A glutamate on an exposed strand is the landmark of this site on a lipoprotein from Halobacillus. The starting binder, a 65-residue miniprotein, meets it twice over, with a strand that pairs with its backbone and a helix that reaches its side chain.

Target sequence: MKGWSITAFLALLLLCSCSNQERYIYEGDSEHWHGELEVNVTEKETTKDFALLFNGDVEELEEAGYVEYEYEMNTSTGNGEITLKHTPENGTFTHHSGSNSTMFNSDQTIRVTVEWGENKEEFVLKK

Starting binder: NSLLERYRRLPLPFFLRGSFFTLIIYFDDDDDDVVAVQLDRQGGNSDARAIFRRILRLIRRLRRQ

This is the structural model for those sequences.
Amino acid sequence: MKGWSITAFLALLLLCSCSNQERYIYEGDSEHWHGELEVNVTEKETTKDFALLFNGDVEELEEAGYVEYEYEMNTSTGNGEITLKHTPENGTFTHHSGSNSTMFNSDQTIRVTVEWGENKEEFVLKK
Amino acid sequence: NSLLERYRRLPLPFFLRGSFFTLIIYFDDDDDDVVAVQLDRQGGNSDARAIFRRILRLIRRLRRQ
């Protein structure tokens, strides 16, 4: 056995690492929420996967009836409302979006606002 | 994966005030109930929150009918 197979395997891994894709993950917390935003930038598109997790008791969340959220970035904004009749089992909400733009400034913070019932919380997501 | 994948989606793209928006409404097929509403804005200087709030008010009025 020679180091030839190992060299070929490492070369193959390097080829995979040369893919033209960038991935950024932003995270942040408030008193009752954990937020995450994953941004994937390719040659053809930018996709965003936003997630909110409620850190409290899901029964308290369900009494609100719905959750309204917004996340703001330099050149884009996502908004959503989810009716709590269909609340996820672990209080997690997701929002996927995509665009044909490949321009993305990774040196930004994302502002998040969440409203439910009479409550409102604001926080930021950072790398 | 999203909880919303099991619901029927109605995507509505539109252009307003120099911004491209995509409105997605999710329905529960069984009771025709609106489960979620999502709005994405790309570009421009339009206030997406204000537009989203107006859309929500319209949806809530239609559901009361």
């Amino acid at each position: 056995m020679k180091g030839w197979s190992i060299t070929a395997f490492l070369a193959l891994l390097l080829l995979c690492s040369c893919s033209n894709q960038e991935r950024y993950i932003y995270e942040g917390d408030s008193e009752h929420w954990h937020g995450e935003l994953e941004v994937n930038v390719t040659e053809k598109e930018t996709t965003k996967d936003f997630a909110l997790l409620f850190n409290g008791d899901v029964e308290e969340l369900e009494e609100a009836g719905y959750v309204e959220y917004e996340y703001e970035m330099n050149t884009s904004t996502g908004n959503g409302e989810i009716t709590l009749k269909h609340t996820p089992e672990n209080g997690t909400f997701t929002h996927h979006s995509g665009s044909n733009s490949t321009m993305f400034n990774s040196d930004q913070t994302i502002r998040v606002t969440v409203e439910w019932g009479e409550n409102k919380e604001e926080f930021v997501l950072k790398k | 994966n999203s909880l919303l994948e099991r619901y029927r989606r109605l995507p509505l793209p539109f252009f307003l005030r120099g911004s491209f928006f995509t409105l997605i409404i999710y329905f529960d097929d069984d009771d025709d109930d609106v489960v979620a509403v999502q709005l994405d804005r790309q570009g421009g200087n339009s206030d997406a929150r204000a537009i989203f709030r107006r859309i929500l008010r319209l949806i809530r009025r239609l559901r009361r009918q």

All structures and outcomes here come from computational prediction rather than measurement, and real binding may differ.

That glutamate is the target's Glu81. Binder residues 34 to 43 run beside the target's Thr83 to Thr75, forming a ladder of backbone hydrogen bonds, while the binder's helix presents arginines to an acidic surface. Each mutant is made from the working design, the best so far, and compared with it. Residues named with numbers up to 65 belong to the binder, and higher ones to the target.

We begin with L39H/L56W. Leu39 bonds through its backbone to the target's Asn79, and Leu56, in the helix, rests against Glu81. Predicted binding is much weaker, and no reliable complex emerges. A polar ring in the strand or a bulky one in the helix could upset how the two fit together, but the pair can't be separated.

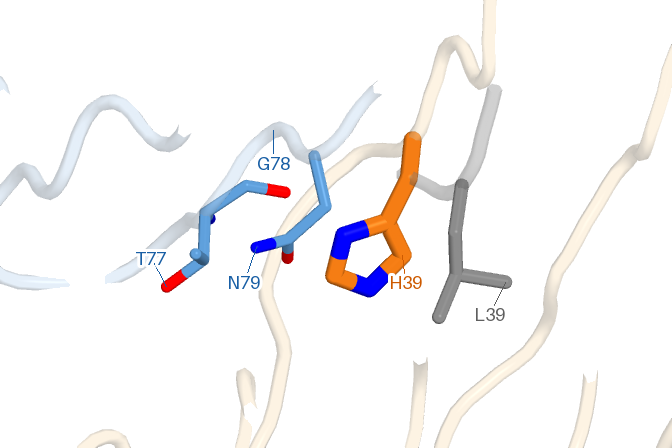
L39H laid onto the earlier pose near Thr77, Gly78 and Asn79, with the old side chain gray, the new one orange and target residues blue. Here and below, any dashes link polar atoms that lie close in one sampled model; some don't hold up in repeat predictions, and the text doesn't count them.

A48T/R60T changes two helix positions: Ala48 sits against the target's Thr77, and Arg60 forms a salt bridge with Glu81. The mutant comes out far behind in the prediction, without a settled binding position. Threonine cannot replace the arginine's charge, and its branched side chain is a poor fit for helices generally, so either change could be responsible.

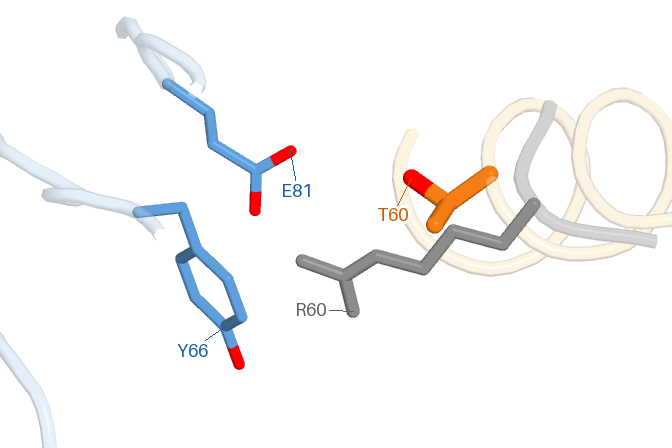
R60T overlaid on the earlier pose, with the target's Tyr66 and Glu81.

V37A trims a strand residue whose backbone pairs with Glu81. The calculation strongly disfavors it and cannot place the binder with confidence. Alanine can make the same backbone bonds, so the likely loss lies in valine's bulk and its preference for an extended strand.

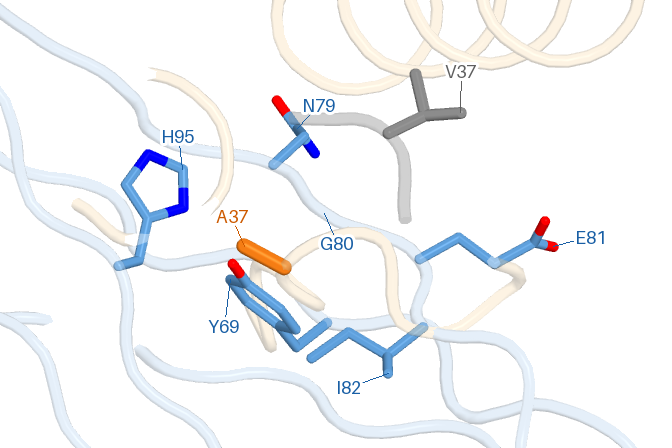
V37A on the earlier pose, among target residues including Tyr69, Glu81, Ile82 and His95.

In D33Y/R53W, aromatic rings replace two charged residues. Asp33 pairs with the target's Lys85, and Arg53 with Glu68 and Glu115. The modelled interaction gets much weaker, leaving no dependable pose. Neither ring can form a salt bridge, which is a plausible cause, though each mutation's share is unknown.

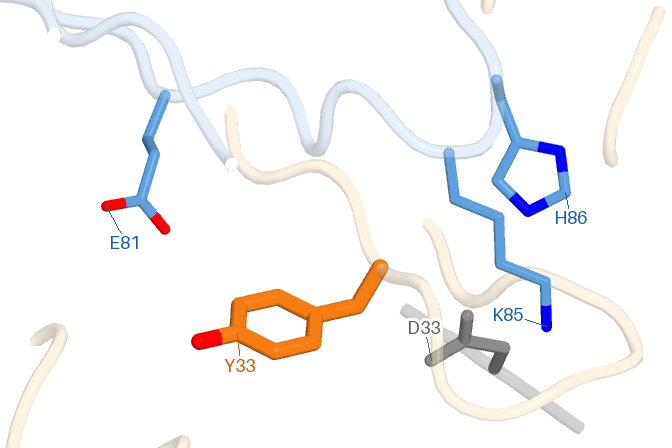
D33Y superposed on the earlier pose beside the target's Glu81, Lys85 and His86.

V35N/R41Q alters both ends of the pairing strand. Val35 bonds to the target's Thr83 and touches His86, while Arg41 both bonds to and lies against Thr77. The pair is predicted to weaken binding sharply, and the binder's placement becomes uncertain. Asparagine is a poorer strand former than valine, and glutamine gives up arginine's charge and reach; either might matter.

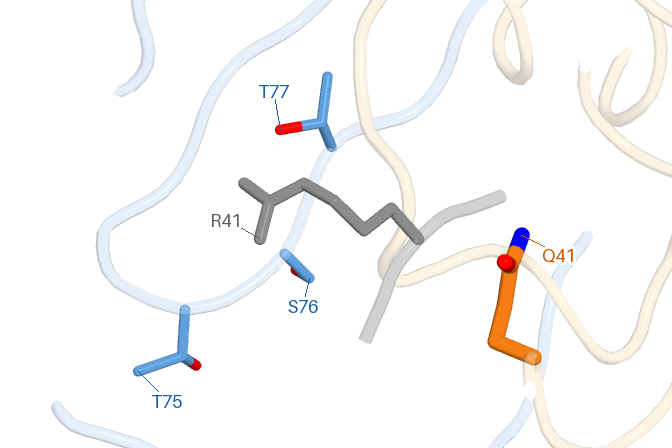
R41Q laid onto the earlier pose by the target's Thr75, Ser76 and Thr77.

Next is Y7D/G43W, in the binder's loops. Tyr7 leans on the target's His86, and Gly43 makes a backbone bond with Thr75. This mutant falls far behind in the prediction and yields no trustworthy complex. Aspartate removes an aromatic contact, while tryptophan may prevent a backbone turn that glycine allows.

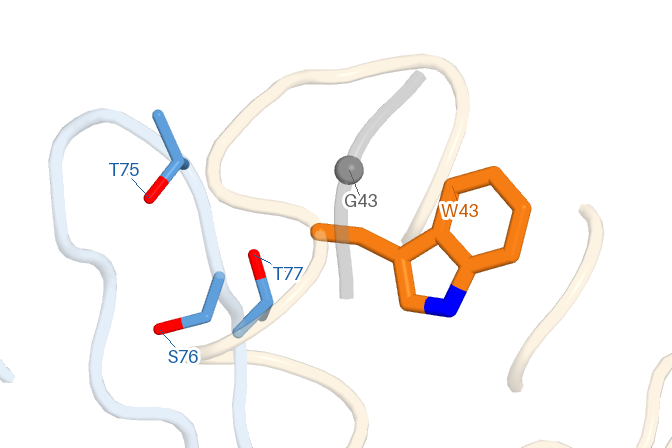
G43W overlaid on the earlier pose, with the target's Thr75, Ser76 and Thr77.

L3F/R41S changes Leu3, which touches the target's Pro88, and shortens Arg41 beside Thr77. It comes out ahead in the prediction, and both mutations enter the working design. Phe3 now spreads across Ile82, His86 and Pro88. Ser41 keeps the backbone bond to Thr77 but loses the other contacts there; elsewhere, Gly44 gains a backbone bond to Thr75 and Arg49 loses its salt bridge to Glu70. A broad ring covering a largely nonpolar patch is an appealing explanation, although the phenylalanine is not tested alone.

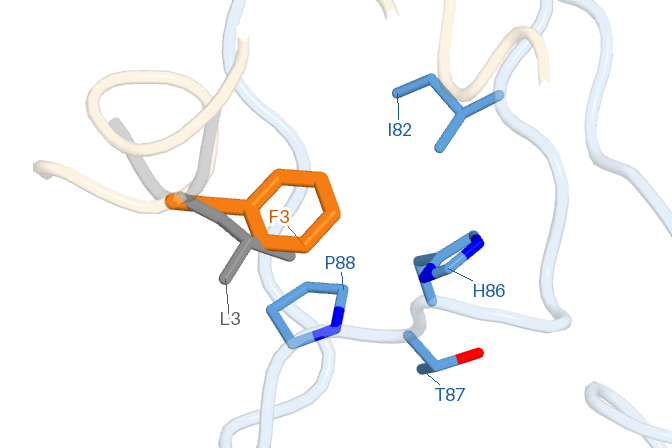
L3F with the target's Ile82, His86, Thr87 and Pro88.

F15R acts on the binder's first strand, where Phe15 has no lasting contact with the target. Predicted binding is far weaker, with no convincing pose. Interface contacts don't explain this. Perhaps the phenylalanine supports the binder's own fold in a way that a charged side chain cannot.

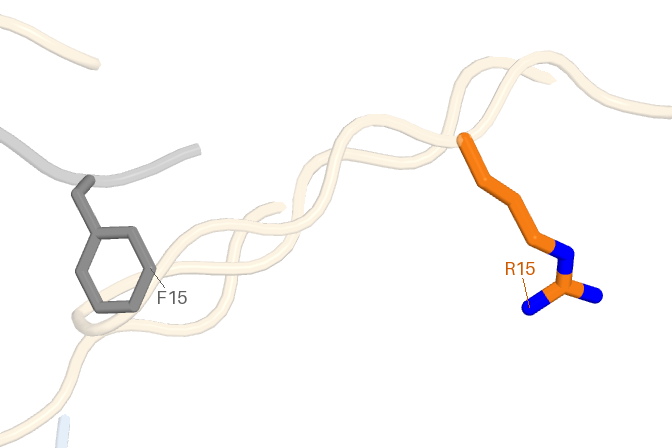
F15R on the earlier pose, with no target residue near enough to draw.

A48L enlarges the helix alanine that faces the target's Thr77. It is heavily disfavored by the calculation, which finds no stable placement for the binder. Leucine suits helices well, so crowding is the likelier problem. That reading also fits the earlier mutant containing A48T.

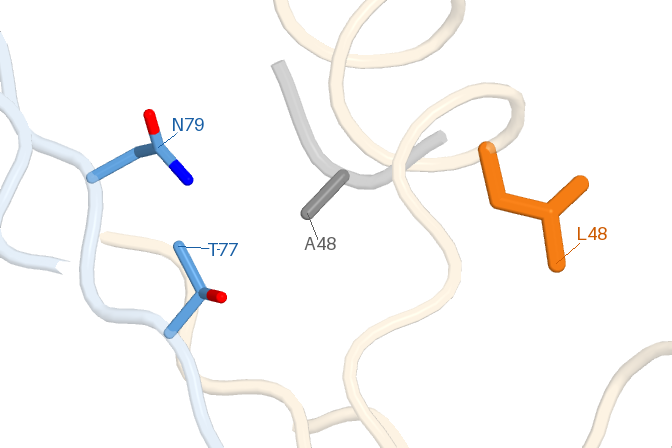
A48L superposed on the earlier pose near the target's Thr77 and Asn79.

V35N now appears alone, replacing the valine that bonds to the target's Thr83 and touches His86. The modelled interaction weakens greatly, and the complex is again poorly defined. This mutation is therefore enough to do the damage without R41Q. Valine probably helps hold the backbone extended where the strand pairing begins.

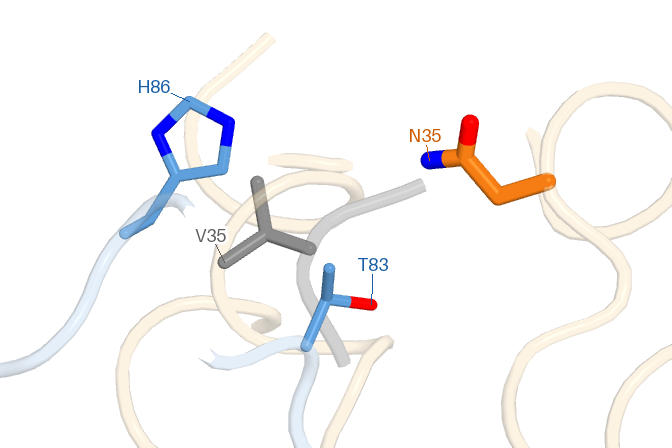
V35N laid onto the earlier pose beside the target's Thr83 and His86.

D31G removes a side chain from the binder's aspartate-rich loop, one that in the working design forms a salt bridge with the target's Lys85. Predicted binding is stronger, and the mutation is kept. Gly31 makes no steady contact of its own, so the contacts offer no explanation. Glycine may ease the turn or relieve repulsion among neighboring aspartates, while Asp33 remains available to Lys85.

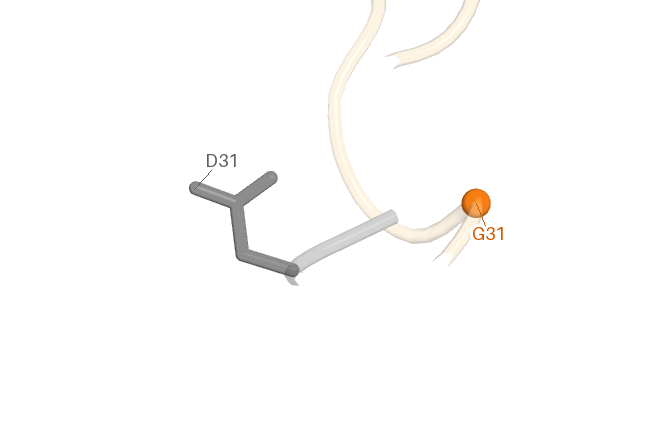
D31G with the old binder laid onto the new pose, and no target residue close enough to show.

V35E/V37I replaces the strand valines that bond to the target's Thr83 and Glu81, respectively. The calculation disfavors the pair by a wide margin. Both new residues keep those backbone bonds, so intact pairing is not sufficient. Glu35 brings negative charge near an already acidic loop and forms strands less readily than valine, and Ile37 adds bulk. Either could be the cost.

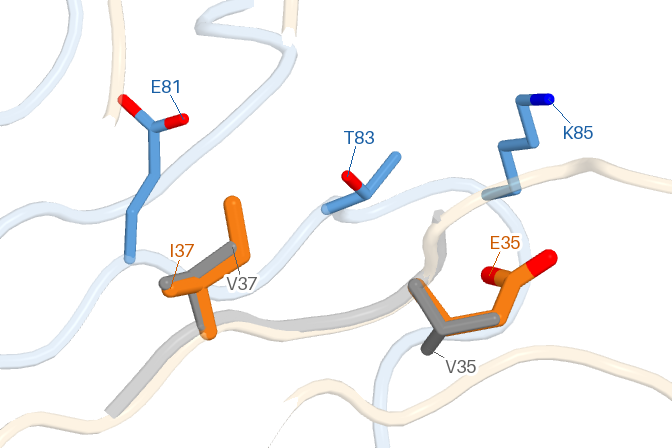
V35E and V37I with the target's Glu81, Thr83 and Lys85.

Q38H/A48L combines a strand change with the leucine facing the target's Thr77. Gln38 hydrogen-bonds to Tyr69 and the backbone of Thr94, and lies against His95. The mutant comes out well behind in the prediction. His38 is busy, bonding to Tyr69, His95 and the Asn79 backbone and touching Tyr71 and Gly78, but the Thr94 bond is gone. Leu48 makes no steady target contact, Asp40 loses its bond to His95, Gly44 loses Thr75, and Phe3 trades Ile82 for Phe93. The binder seems to have shifted. Since A48L was already strongly disfavored alone, the histidine's own effect is unclear.

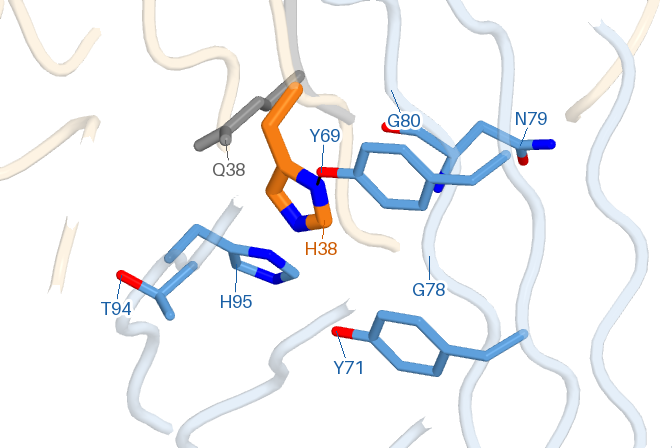
Q38H among target residues including Tyr69, Tyr71, Asn79, Thr94 and His95.

D33R/L56Y reverses the charge that pairs with the target's Lys85 and enlarges the leucine resting on Glu81. It is predicted to weaken binding substantially. Arg33 now puts a positive charge near Lys85, Tyr56 still touches Glu81, and Val35 loses a backbone bond to Thr83. Repulsion may loosen this end of the strand, though the tyrosine could contribute too.

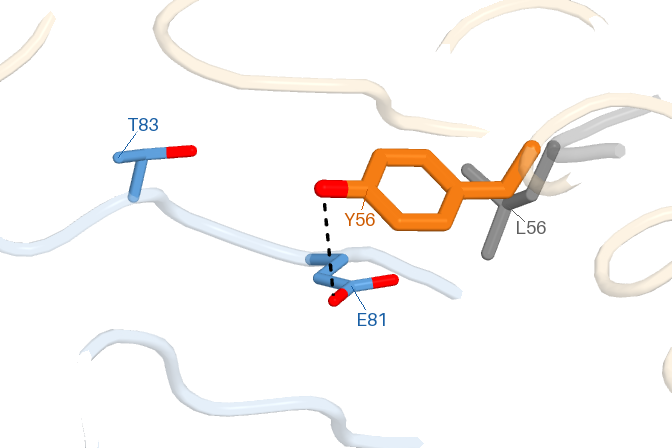
L56Y beside the target's Glu81 and Thr83.

Q38E swaps an amide for an acid of nearly the same shape, at the residue that reaches the target's Tyr69, Thr94 and His95. Predicted binding drops steeply. Glu38 retains Tyr69 and His95 but loses the bond to the Thr94 backbone. Glutamine can donate a hydrogen bond to a backbone carbonyl and charged glutamate cannot, which probably matters here, as may the added negative charge on an acidic target. His38 lacked that bond as well.

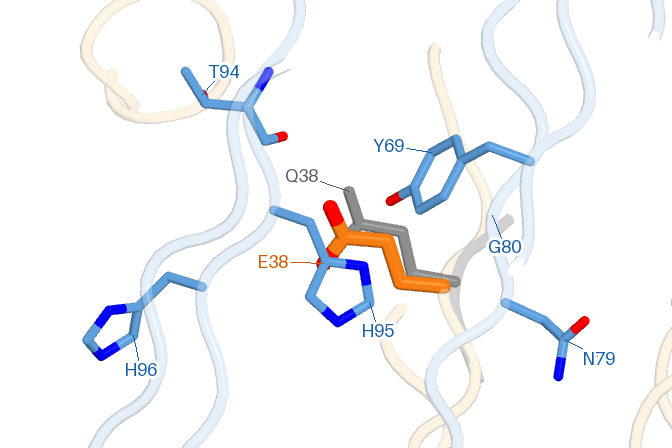
Q38E among target residues including Tyr69, Thr94 and His95.

I24T/S41R changes Ile24, in the second strand and without steady target contact, and restores arginine where Ser41 pairs with the target's Thr77. The modelled interaction gets stronger, so the working design takes both. Arg41 keeps the backbone bond and lies against Ser76, while Thr24 stays off the target. Asp40 gains packing against His95, though Gly44 loses its bond to Thr75 and Arg49 its contact with Glu70. Position 41 has now changed in both directions within favored pairs, so neither serine nor arginine can be given the credit.

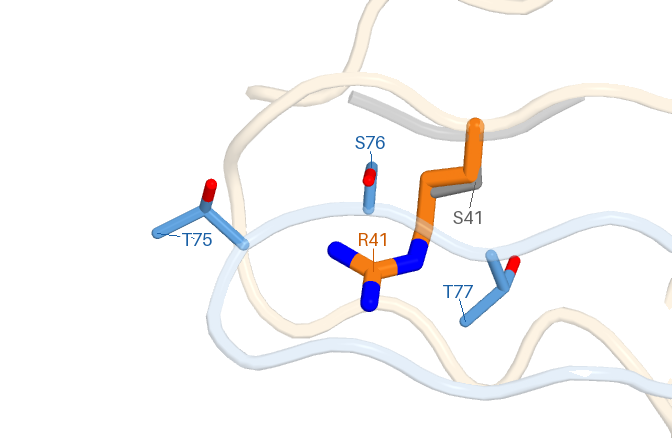
S41R with the target's Thr75, Ser76 and Thr77.

N1S/G31D replaces Asn1, which only grazes the target's Thr94, and returns aspartate to position 31, where glycine touches nothing on the target. Predicted binding is essentially unchanged, and the working design stays as it is. Ser1 makes no lasting contact, and Asp31 regains its salt bridge to Lys85. That bridge seems dispensable, and glycine's earlier advantage may depend on the surrounding sequence.

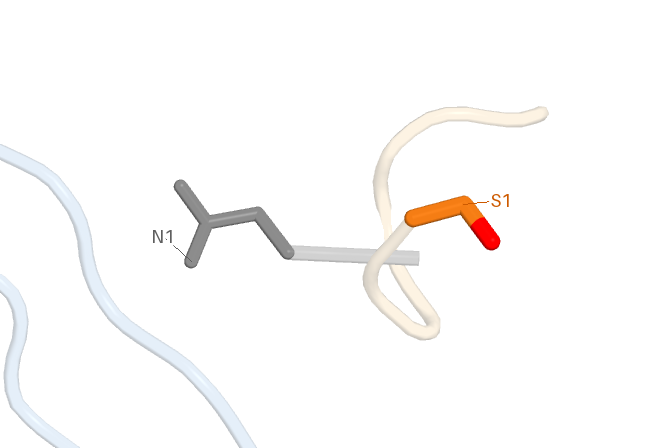
N1S with the old binder overlaid on the new pose, and no target residue within drawing range.

N1S/L10I pairs the same change near the target's Thr94 with a conservative swap at Leu10, a first-strand residue without steady target contact. The mutant comes out about level in the prediction and is not adopted. Neither new residue engages the target, which fits mild changes outside the main interface.

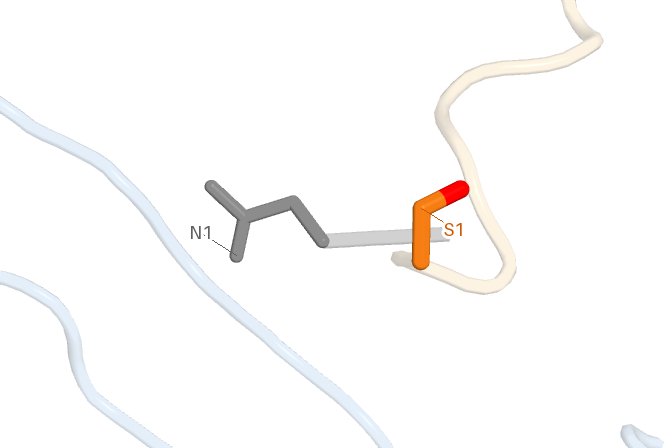
N1S from the N1S/L10I mutant, with the old binder laid onto the new pose and no target residue near enough to draw.

A36W/L39N returns to the pairing strand, where Ala36 sits against the target's Ile82 and Leu39 bonds to Asn79. The calculation strongly disfavors it and gives no reliable pose. Tryptophan may be too large for alanine's space, and asparagine, like histidine before it, removes a nonpolar side chain at 39. Neither change is isolated.

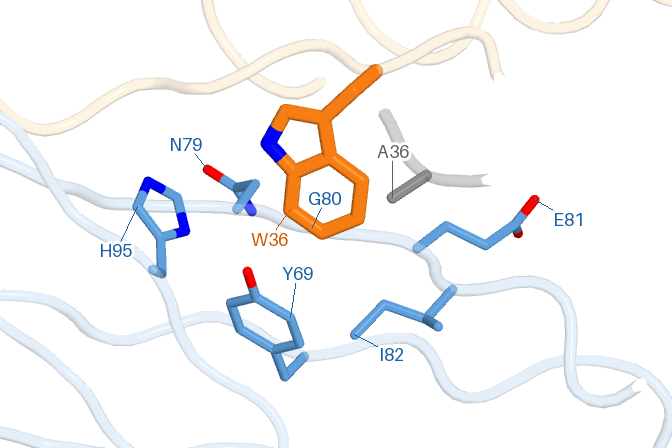
A36W on the earlier pose, among target residues including Tyr69, Glu81, Ile82 and His95.

The best design overall is the one reached with I24T/S41R. It differs from the start by L3F/I24T/D31G, has a confidently modelled interface, and comes out far ahead of the starting binder in the prediction.

Final binder: NSFLERYRRLPLPFFLRGSFFTLTIYFDDDGDDVVAVQLDRQGGNSDARAIFRRILRLIRRLRRQ

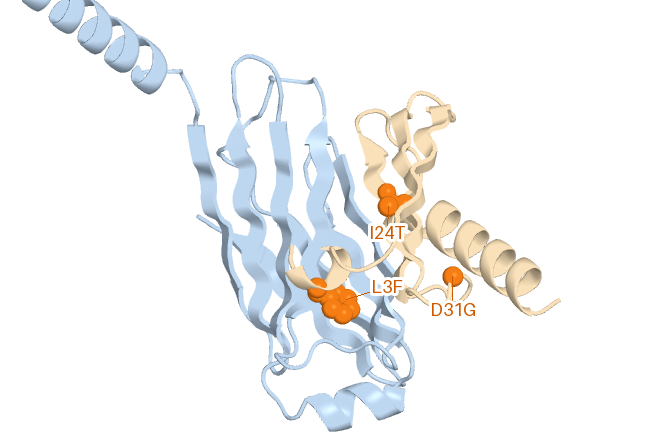
The final complex, with the target pale blue, the binder pale orange and side chains that differ from the start as orange spheres.

Against this target, the predictions favor a binder strand that pairs with Thr77, Asn79, Glu81 and Thr83. The clearest preferences are valine at binder positions 35 and 37, glutamine at 38 to reach the target's Tyr69 and Thr94, and a small alanine at 48 facing Thr77. Evidence from paired mutations also supports keeping Ala36, Leu39, Gly43 and Leu56, while position 41 accepts serine or arginine.

Around that strand, the favored designs match charges, with Asp33 opposite the target's Lys85 and helix arginines at 49, 53 and 60 opposite Glu115, Glu68 and Glu81. They also lay Phe3 over Ile82, His86 and Pro88. The changes to avoid, by these calculations, are polar replacements for Val35, a smaller residue at 37, an acid at 38 and extra bulk at 48, and probably a positive charge facing Lys85. Phe15 is worth keeping too, even though it makes no steady contact with the target.